Client: The target is a PilZ domain-containing protein from Sphingomonas: MHSDLRRELRVQVCIESVMGSSMLGKRKVELLDISNLGCRVSCSLDVPTGTHVVLTMPSLSPISAQVRWSRQGGLGLRFATPLHPLVLERIVVLNRPH

The starting nanobody, numbered sequentially, is: QVQLQESGGGLVQPGGSLRLSCAASGTDYVLPIMGWYRQAPGKERELVASISLYGITEYAESVEGRFTISRDNVKNTLYLQMNSLKPEDTAMYYCRDEYGDSWGQGTQVTVSS

Here is the predicted structure of the unmutated complex.
Amino acid sequence: MHSDLRRELRVQVCIESVMGSSMLGKRKVELLDISNLGCRVSCSLDVPTGTHVVLTMPSLSPISAQVRWSRQGGLGLRFATPLHPLVLERIVVLNRPH
Amino acid sequence: QVQLQESGGGLVQPGGSLRLSCAASGTDYVLPIMGWYRQAPGKERELVASISLYGITEYAESVEGRFTISRDNVKNTLYLQMNSLKPEDTAMYYCRDEYGDSWGQGTQVTVSS
């Protein structure tokens, strides 16, 4: 049965990160969920759809992304390049809650 | 709120096998790290095995080679295949969502002749 393998695996997280853009500078944000294709972050600013941002999680190189939606204190980001499964695995393992 | 329900426990002879299951409900997310713990009478709860999103596993030394943890991310279900069971494996077995710190109610495994 292969039909559900097309769904991206979306994981609930709580990861403090830095989001940067030329328009907004650097902002602390919190990742609320993540998949290989993108993430949702908390952010009190309304950021226009299409804005290019750089997301820096602990212990990882900066990741280029684009804002896909902005509403109610949250942003949906799509990564410029999908994360390799091993990268997502590393993010999950390194950011295990207390 | 994530809810975890174990099943598959029971009474088995030494050398036998059991397969435990843990169904997660109450979330559309894949649980990033899940584990099996056990608690024997008079002992502290101990980790038996854990598994990450894409399959990195850890096992207690006492069960390595005999138990196999696995998961189905589509069904959000965790499994423990227990082979070559010994009386020392008798315990209440619990499923745990390591990230959300949620526990199941437990399923009893009893290994006796």
């Amino acid at each position: 049965m292969h039909s559900d393998l097309r769904r991206e695996l979306r994981v609930q997280v709580c990861i403090e990160s830095v989001m940067g853009s030329s328009m907004l500078g650097k902002r602390k944000v919190e990742l609320l969920d993540i998949s290989n294709l993108g993430c949702r972050v908390s952010c009190s600013l309304d950021v226009p759809t299409g804005t290019h941002v750089v997301l820096t999680m602990p212990s990882l190189s900066p990741i280029s992304a684009q804002v896909r939606w902005s509403r109610q204190g949250g942003l949906g980001l799509r990564f410029a390049t999908p994360l390799h499964p091993l990268v997502l695995e590393r993010i999950v393992v390194l950011n295990r809650p207390h | 709120q994530v809810q975890l329900q174990e099943s598959g426990g029971g009474l088995v002879q030494p050398g036998g096998s059991l397969r435990l299951s843990c169904a997660a409900s109450g979330t559309d997310y894949v649980l990033p790290i899940m584990g099996w713990y056990r608690q024997a009478p008079g002992k502290e709860r101990e980790l038996v095995a854990s598994i990450s999103l894409y399959g990195i596993t850890e096992y207690a030394e006492s069960v390595e080679g005999r138990f196999t943890i696995s998961r189905d991310n589509v069904k959000n279900t965790l499994y423990l295949q227990m082979n070559s069971l010994k009386p020392e494996d008798t315990a209440m077995y619990y499923c745990r969502d390591e990230y959300g710190d949620s526990w199941g109610q437990g399923t009893q495994v009893t290994v006796s002749s």

Consultant: All structures and binding effects discussed here are computed predictions, not measurements.

Client: Would Y29H, P32V and Y99I be a gain or a loss for binding?

Consultant: A large predicted loss. In the parent sequence, binder Tyr29 hydrogen-bonds to target Asp33 and Arg40, binder Pro32 touches target Val11 and Val92, and binder Tyr99 hydrogen-bonds to the target backbone at Val92 and Asn95. Isoleucine lacks tyrosine's hydroxyl, but the mutant cannot be placed reliably, so the cause is uncertain.

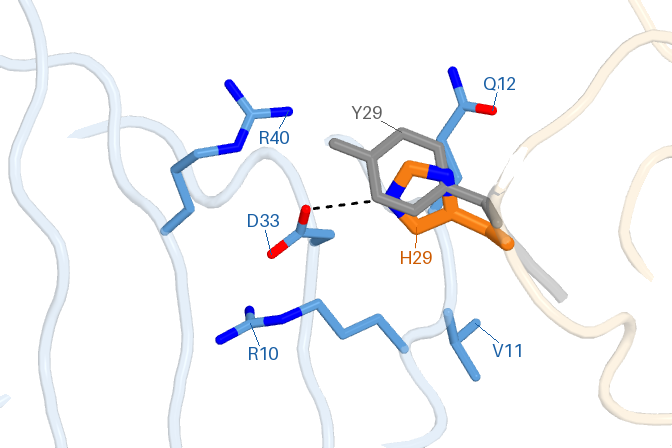
Y29H, with the old side chain gray, the new one orange, and target residues including Asp33 and Arg40 blue. Throughout, dashed lines are the polar contacts of just the one model drawn; the text goes by what most predictions agree on, which may be fewer bonds.

Client: Do S52N, I56Y and Y99F leave binding intact?

Consultant: No, they severely impair predicted binding. Binder Ser52 and Ile56 originally meet target Glu89, where larger replacements may crowd. Phenylalanine keeps binder Tyr99's ring but drops its hydroxyl. No dependable structure separates these possibilities.

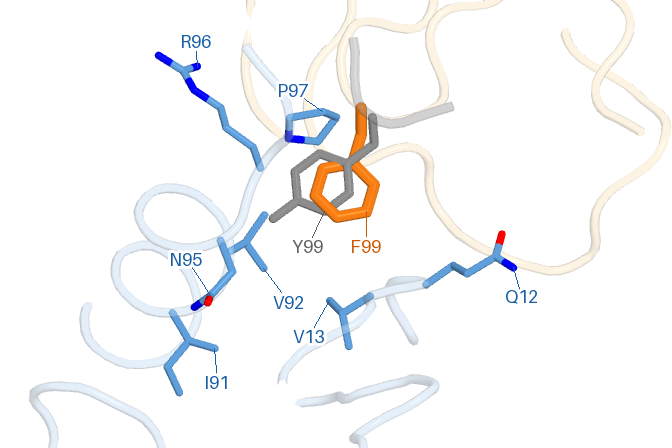
Y99F beside target Val13, Val92, Asn95 and Pro97.

Client: Is binding lost with I33N and L53N?

Consultant: Yes, modelled binding declines sharply. Binder Ile33 normally rests against target Val92 and Arg96, and binder Leu53 against target Val11 and Leu88. The new contacts are unresolved, but polar asparagines probably suit this largely hydrophobic surface poorly.

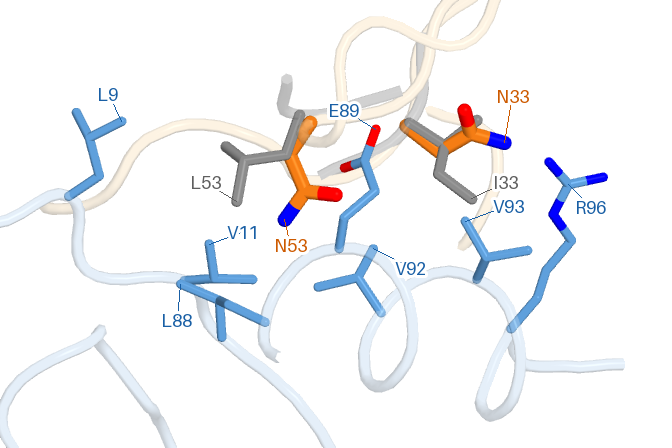
I33N and L53N overlaid on the parent pose, near target Val11, Leu88 and Val92.

Client: Could Y29L, Y54K and Y99D give a tighter hold?

Consultant: No, a much looser hold is predicted, with no trustworthy pose. Binder Tyr54 lies against target Leu9, Pro85, Leu88 and Glu89, while binder Tyr99 covers target Val13, Val92, Arg96 and Pro97. Charged replacements plausibly sacrifice that aromatic packing.

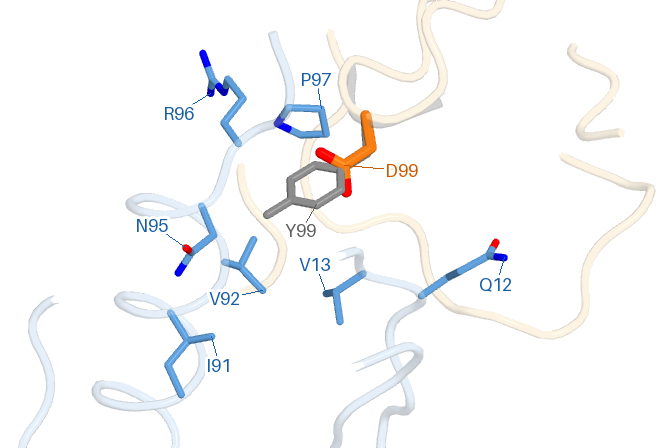
Y99D overlaid on the parent pose, near target Val13, Val92 and Arg96.

Client: Would P32V, I33T and S52G be a gain or a loss?

Consultant: A predicted loss. Binder Pro32 and Ile33 both touch target Val92, and binder Ser52 hydrogen-bonds to target Glu89. Removing proline and adding glycine may loosen the loops, while threonine offers less hydrophobic surface, though the resulting geometry is unclear.

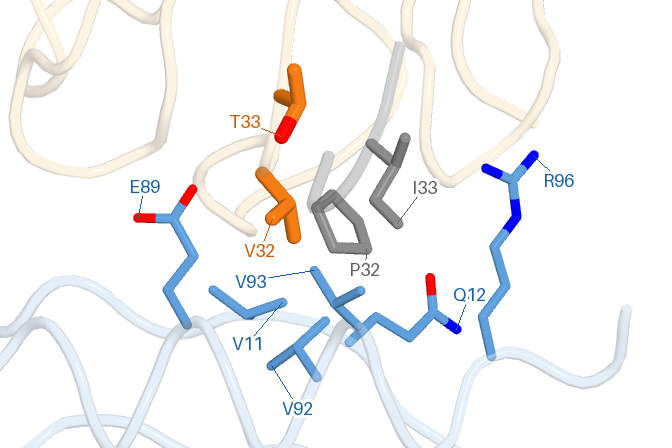
P32V and I33T beside target Val11, Val92 and Arg96.

Client: Does binding survive Y29L, P32D and Y54T?

Consultant: No, it is expected to suffer badly. Aspartate may put a charge against the target valines that binder Pro32 contacts, and threonine cannot span binder Tyr54's surface. Without a reliable complex, both explanations are inferences.

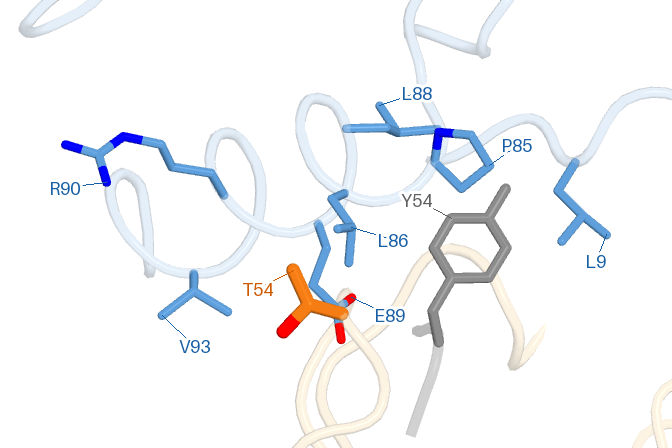
Y54T overlaid on the parent pose, near target Leu9, Pro85 and Glu89.

Client: Is binding lost with S52D and G55D?

Consultant: Yes, predicted binding falls steeply. Binder Ser52 hydrogen-bonds to target Glu89, which binder Gly55 only grazes. The mutant's placement is uncertain, but two added carboxylates would likely repel that glutamate.

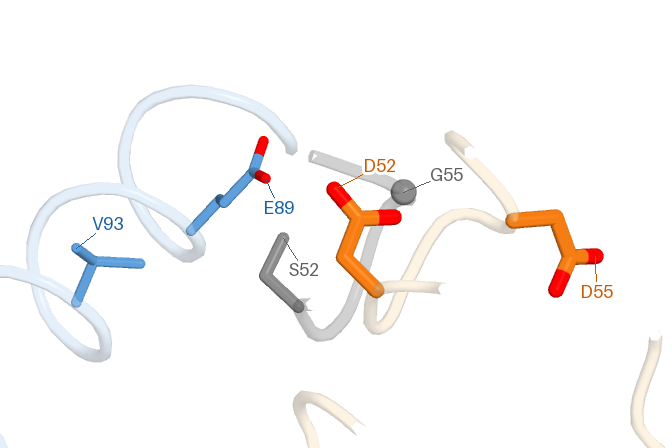
S52D and G55D beside target Glu89 and Val93.

Client: Could V30T and S52A tighten the hold?

Consultant: Yes, the computed hold is much tighter, and this becomes the parent sequence. Binder Thr30 keeps valine's backbone hydrogen bond to target Arg10 but loses its contact with target Leu9. Binder Ala52 trades serine's hydrogen bond for packing against target Glu89, which gains a bond to the backbone of binder Ile56.

Binder Leu53 now reaches target Val92, binder Ile33 shifts from target Val92 to Val93, and binder Tyr54 leaves target Leu88. Alanine may let the loop settle better around the glutamate, though neither mutation is tested alone.

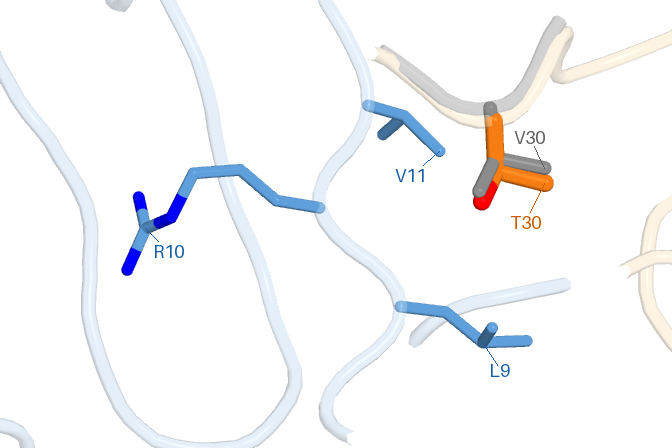
V30T beside target Leu9, Arg10 and Val11.

Client: Would T30G, G55S and I56E be a gain or a loss?

Consultant: A predicted gain, and all three enter the parent sequence. Binder Gly30 preserves the backbone bond to target Arg10, and binder Ser55 adds a side-chain hydrogen bond to target Glu89. Binder Glu56 retains isoleucine's packing against target Glu89 and Val93 and forms a salt bridge with target Arg90. These additions apparently outweigh bringing two glutamates close together.

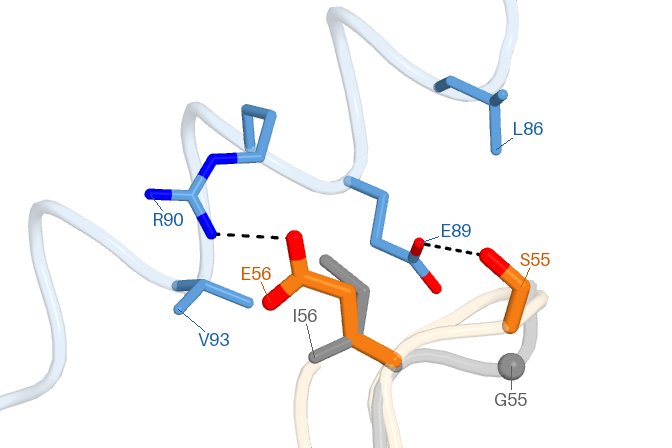
G55S and I56E beside target Glu89, Arg90 and Val93.

Client: Do L53Y and Y99T leave binding intact?

Consultant: No, modelled binding is greatly impaired, leaving no clear pose. Binder Leu53 nestles among target Leu9, Val11, Leu88 and Val92, where tyrosine may be too bulky. Threonine is probably too short to replace binder Tyr99's bonds to the target backbone.

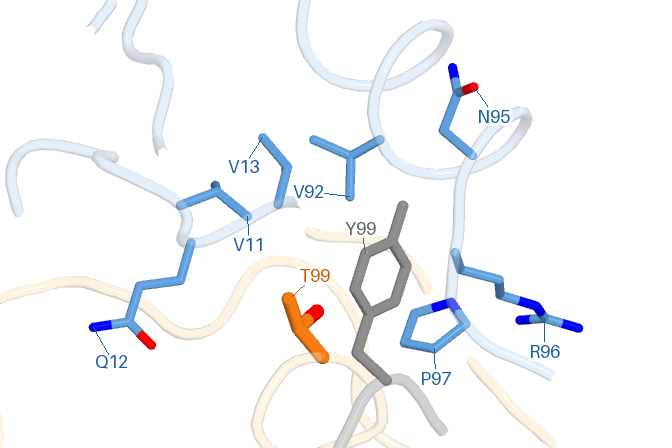
Y99T beside target Val13, Val92 and Asn95.

Client: Is binding lost with Y54F, S55G and Y99L?

Consultant: Yes, a steep decline is predicted. The binder gives up three hydroxyls, including Ser55's, which bonds to target Glu89, and Tyr99's, which bonds to the target backbone. Those losses could explain it, but the replacement contacts are unknown.

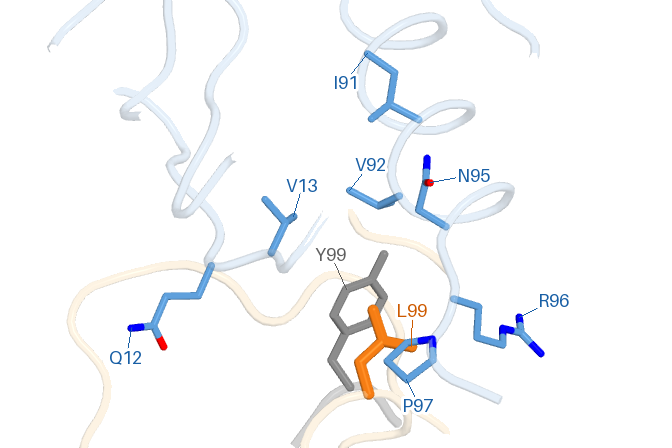
Y99L overlaid on the parent pose, near target Val92, Asn95 and Pro97.

Client: Could G30V, I33L and E56Y give a tighter hold?

Consultant: No, the predicted hold is looser. Binder Val30 keeps its backbone bond and adds contact with target Val11, but binder Leu33 loses target Val93, and binder Asn73 loses target Leu9. Binder Tyr56 preserves glutamate's packing without the salt bridge to target Arg90, which may contribute to the decline.

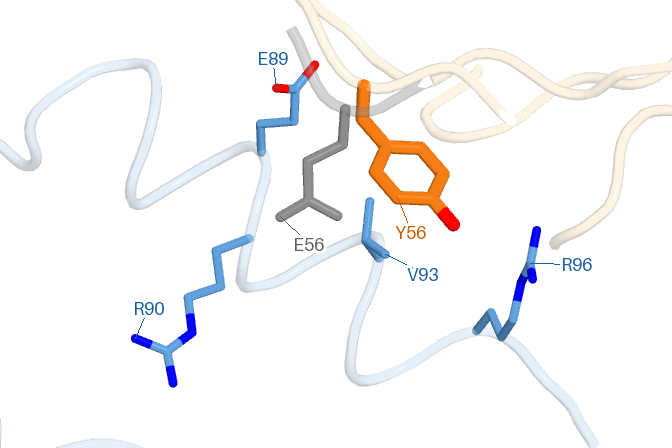
E56Y beside target Glu89, Arg90 and Val93.

Client: Would S55G, E56I and Y99I be a gain or a loss?

Consultant: A large computed loss, with no credible placement. The first two mutations remove the side chains bonding to target Glu89 and Arg90. Since binder Gly55 and Ile56 are compatible with a defined pose in earlier designs, losing binder Tyr99 is the stronger suspect.

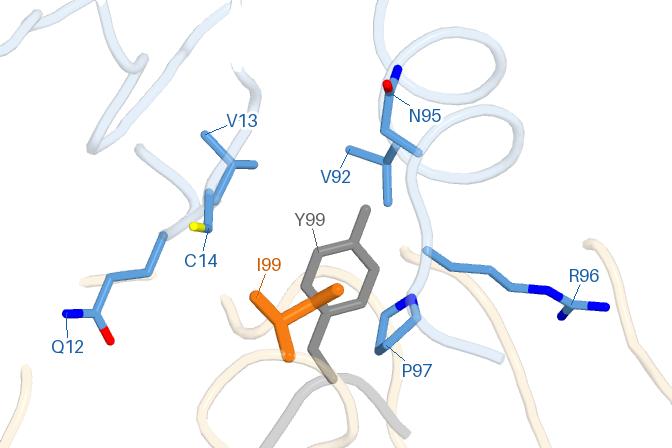
Y99I beside target Val13, Val92 and Pro97.

Client: Do the binder mutations I33T, R96L and Y99N leave binding intact?

Consultant: No, they are predicted to damage it heavily. The binder's own Arg96 has no persistent target contact, whereas its Ile33 and Tyr99 both lean on the target's Arg96. Smaller polar replacements probably weaken that packing, although their positions are unresolved.

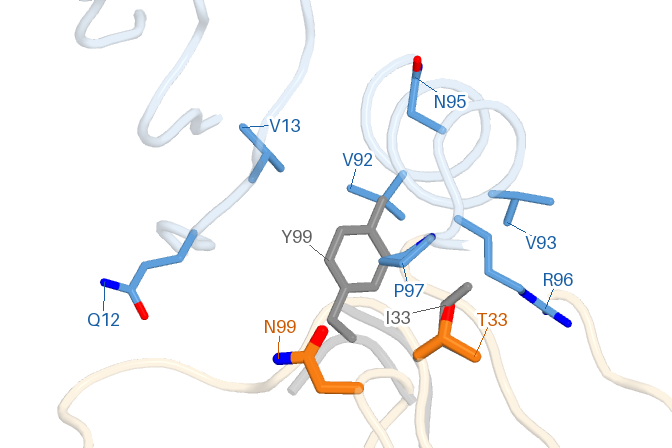
I33T and Y99N overlaid on the parent pose, near target Val92, Val93 and Arg96.

Client: Is binding lost with Y29L, G30T and E98Q?

Consultant: No, predicted binding improves, making this the parent sequence. Binder Leu29 gives up tyrosine's hydrogen bond to target Asp33 and contact with target Val11, but still touches target Arg10, Gln12 and Asp33. Binder Thr30 adds packing against target Leu9 and Val11 and a second backbone bond, to target Gln12, which binder Thr27 and Pro32 now also engage.

Binder Glu98 has no lasting contact, while its replacement glutamine packs against target Arg96 and Pro97, hydrogen-bonding to the arginine and the proline's backbone. Either loop could supply the gain.

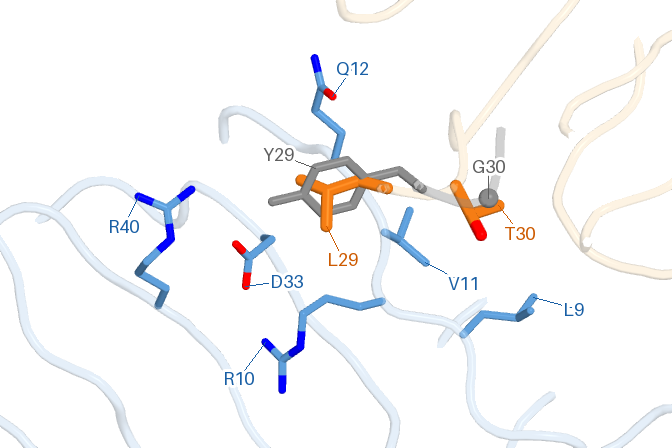
Y29L and G30T beside target Leu9, Arg10, Val11, Gln12 and Asp33.

Client: Could T30W, S50D and Y54L tighten the hold?

Consultant: No, a far looser hold is expected. Tryptophan may disrupt binder Thr30's backbone pairing, and leucine may cover less of target Leu9, Pro85 and Leu86 than binder Tyr54 does. Binder Ser50 only brushes target Arg96, and without a firm pose the aspartate's effect is unexplained.

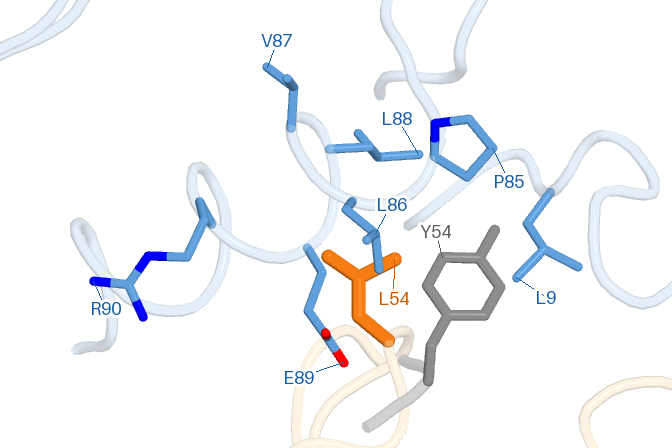
Y54L overlaid on the parent pose, near target Leu9, Pro85 and Leu86.

Client: Would I33L, L53Y and E56A be a gain or a loss?

Consultant: A large predicted loss. Alanine removes binder Glu56's salt bridge to target Arg90, tyrosine may again overfill binder Leu53's site, and leucine may disturb binder Ile33's fit against target Val92. The model is too uncertain to apportion blame.

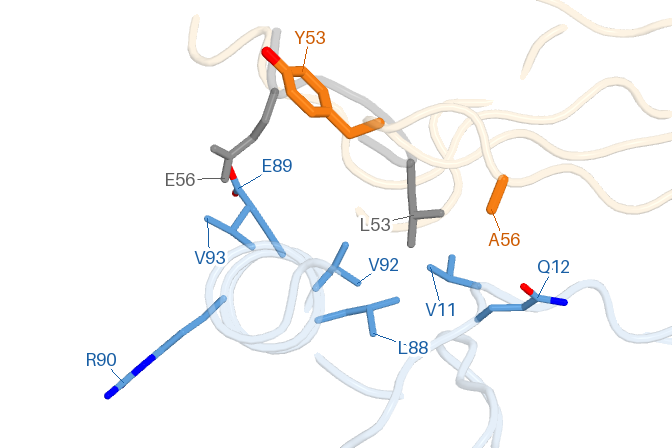
L53Y and E56A beside target Val11, Leu88, Glu89 and Arg90.

Client: Does binding stay intact with L53W, E56K and Y99L?

Consultant: No, computed binding deteriorates greatly, with no settled pose. Tryptophan could crowd binder Leu53's site, lysine would face target Arg90 with a like charge, and leucine cannot reproduce binder Tyr99's side-chain hydrogen bonds.

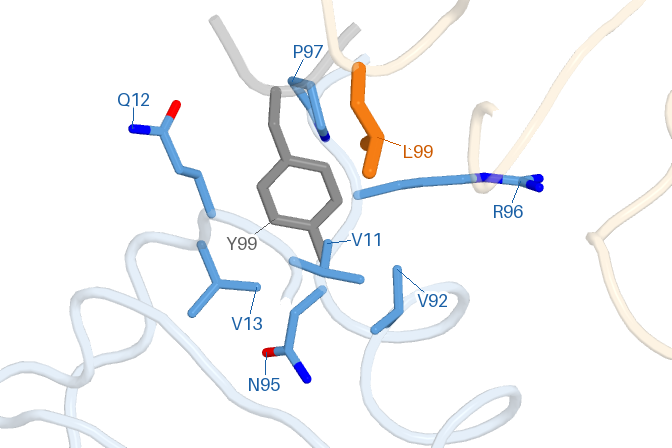
Y99L beside target Val92, Asn95, Arg96 and Pro97.

Client: Is binding lost with the binder mutations I33L, R96L and Y99N?

Consultant: Yes, predicted binding drops sharply, and the pose shifts. Binder Asn99 touches only target Pro97, losing all of tyrosine's hydrogen bonds, and binder Leu33 keeps target Arg96 but loses target Val92. Binder Leu96 lacks the bond that arginine makes to target His98's backbone in this parent sequence. Binder Thr27, Thr30 and Gln98 also lose contacts, suggesting that the disruption spreads.

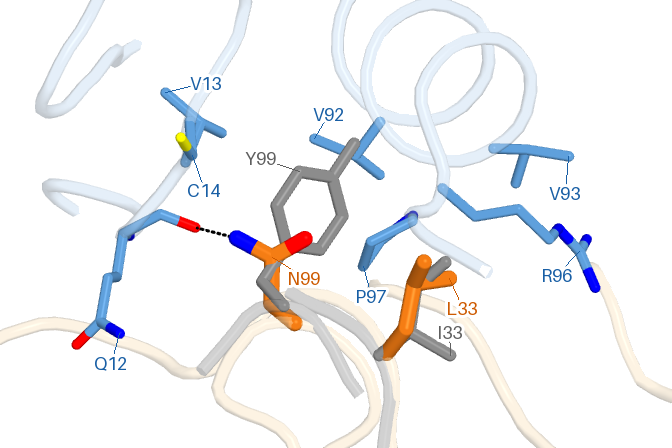
I33L and Y99N beside target Val92, Arg96 and Pro97.

Client: Which design comes out best?

Consultant: The one carrying Y29L, V30T, S52A, G55S, I56E and E98Q. Its interface is confidently modelled, and it is predicted to bind far better than the start: QVQLQESGGGLVQPGGSLRLSCAASGTDLTLPIMGWYRQAPGKERELVASIALYSETEYAESVEGRFTISRDNVKNTLYLQMNSLKPEDTAMYYCRDQYGDSWGQGTQVTVSS

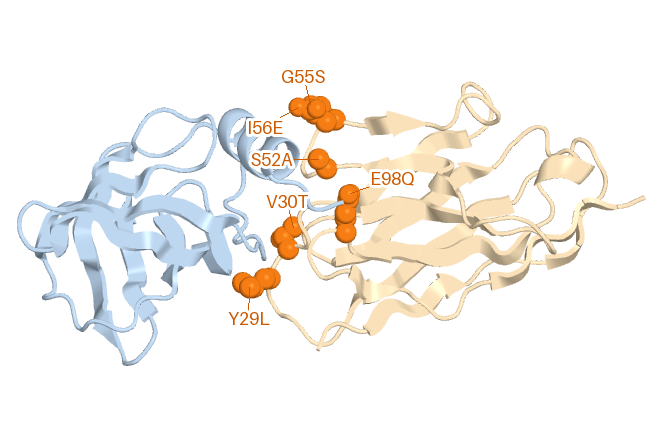
The final complex, with the target pale blue, the binder pale orange and side chains that differ from the start as orange spheres.

Client: What does this target want from a binder?

Consultant: In CDR1, the predictions favor backbone pairing with target Arg10 and Gln12, supplied by binder Thr30, with binder Pro32 and Ile33 covering nearby target valines. Binder position 29 need not be aromatic.

In CDR2, they favor a loop whose backbone wraps target Glu89, with the binder's small Ala52, aliphatic Leu53, aromatic Tyr54 and hydrogen-bonding Ser55, plus an acidic residue at binder position 56 facing target Arg90. In CDR3, they favor neutral, polar binder Gln98 and binder Tyr99, which both packs and hydrogen-bonds to the target backbone.

They disfavor replacing Tyr99, putting large aromatics or asparagine at position 53, and making both 52 and 55 acidic in the binder. Every design changes several residues together, so each single-position preference remains an inference.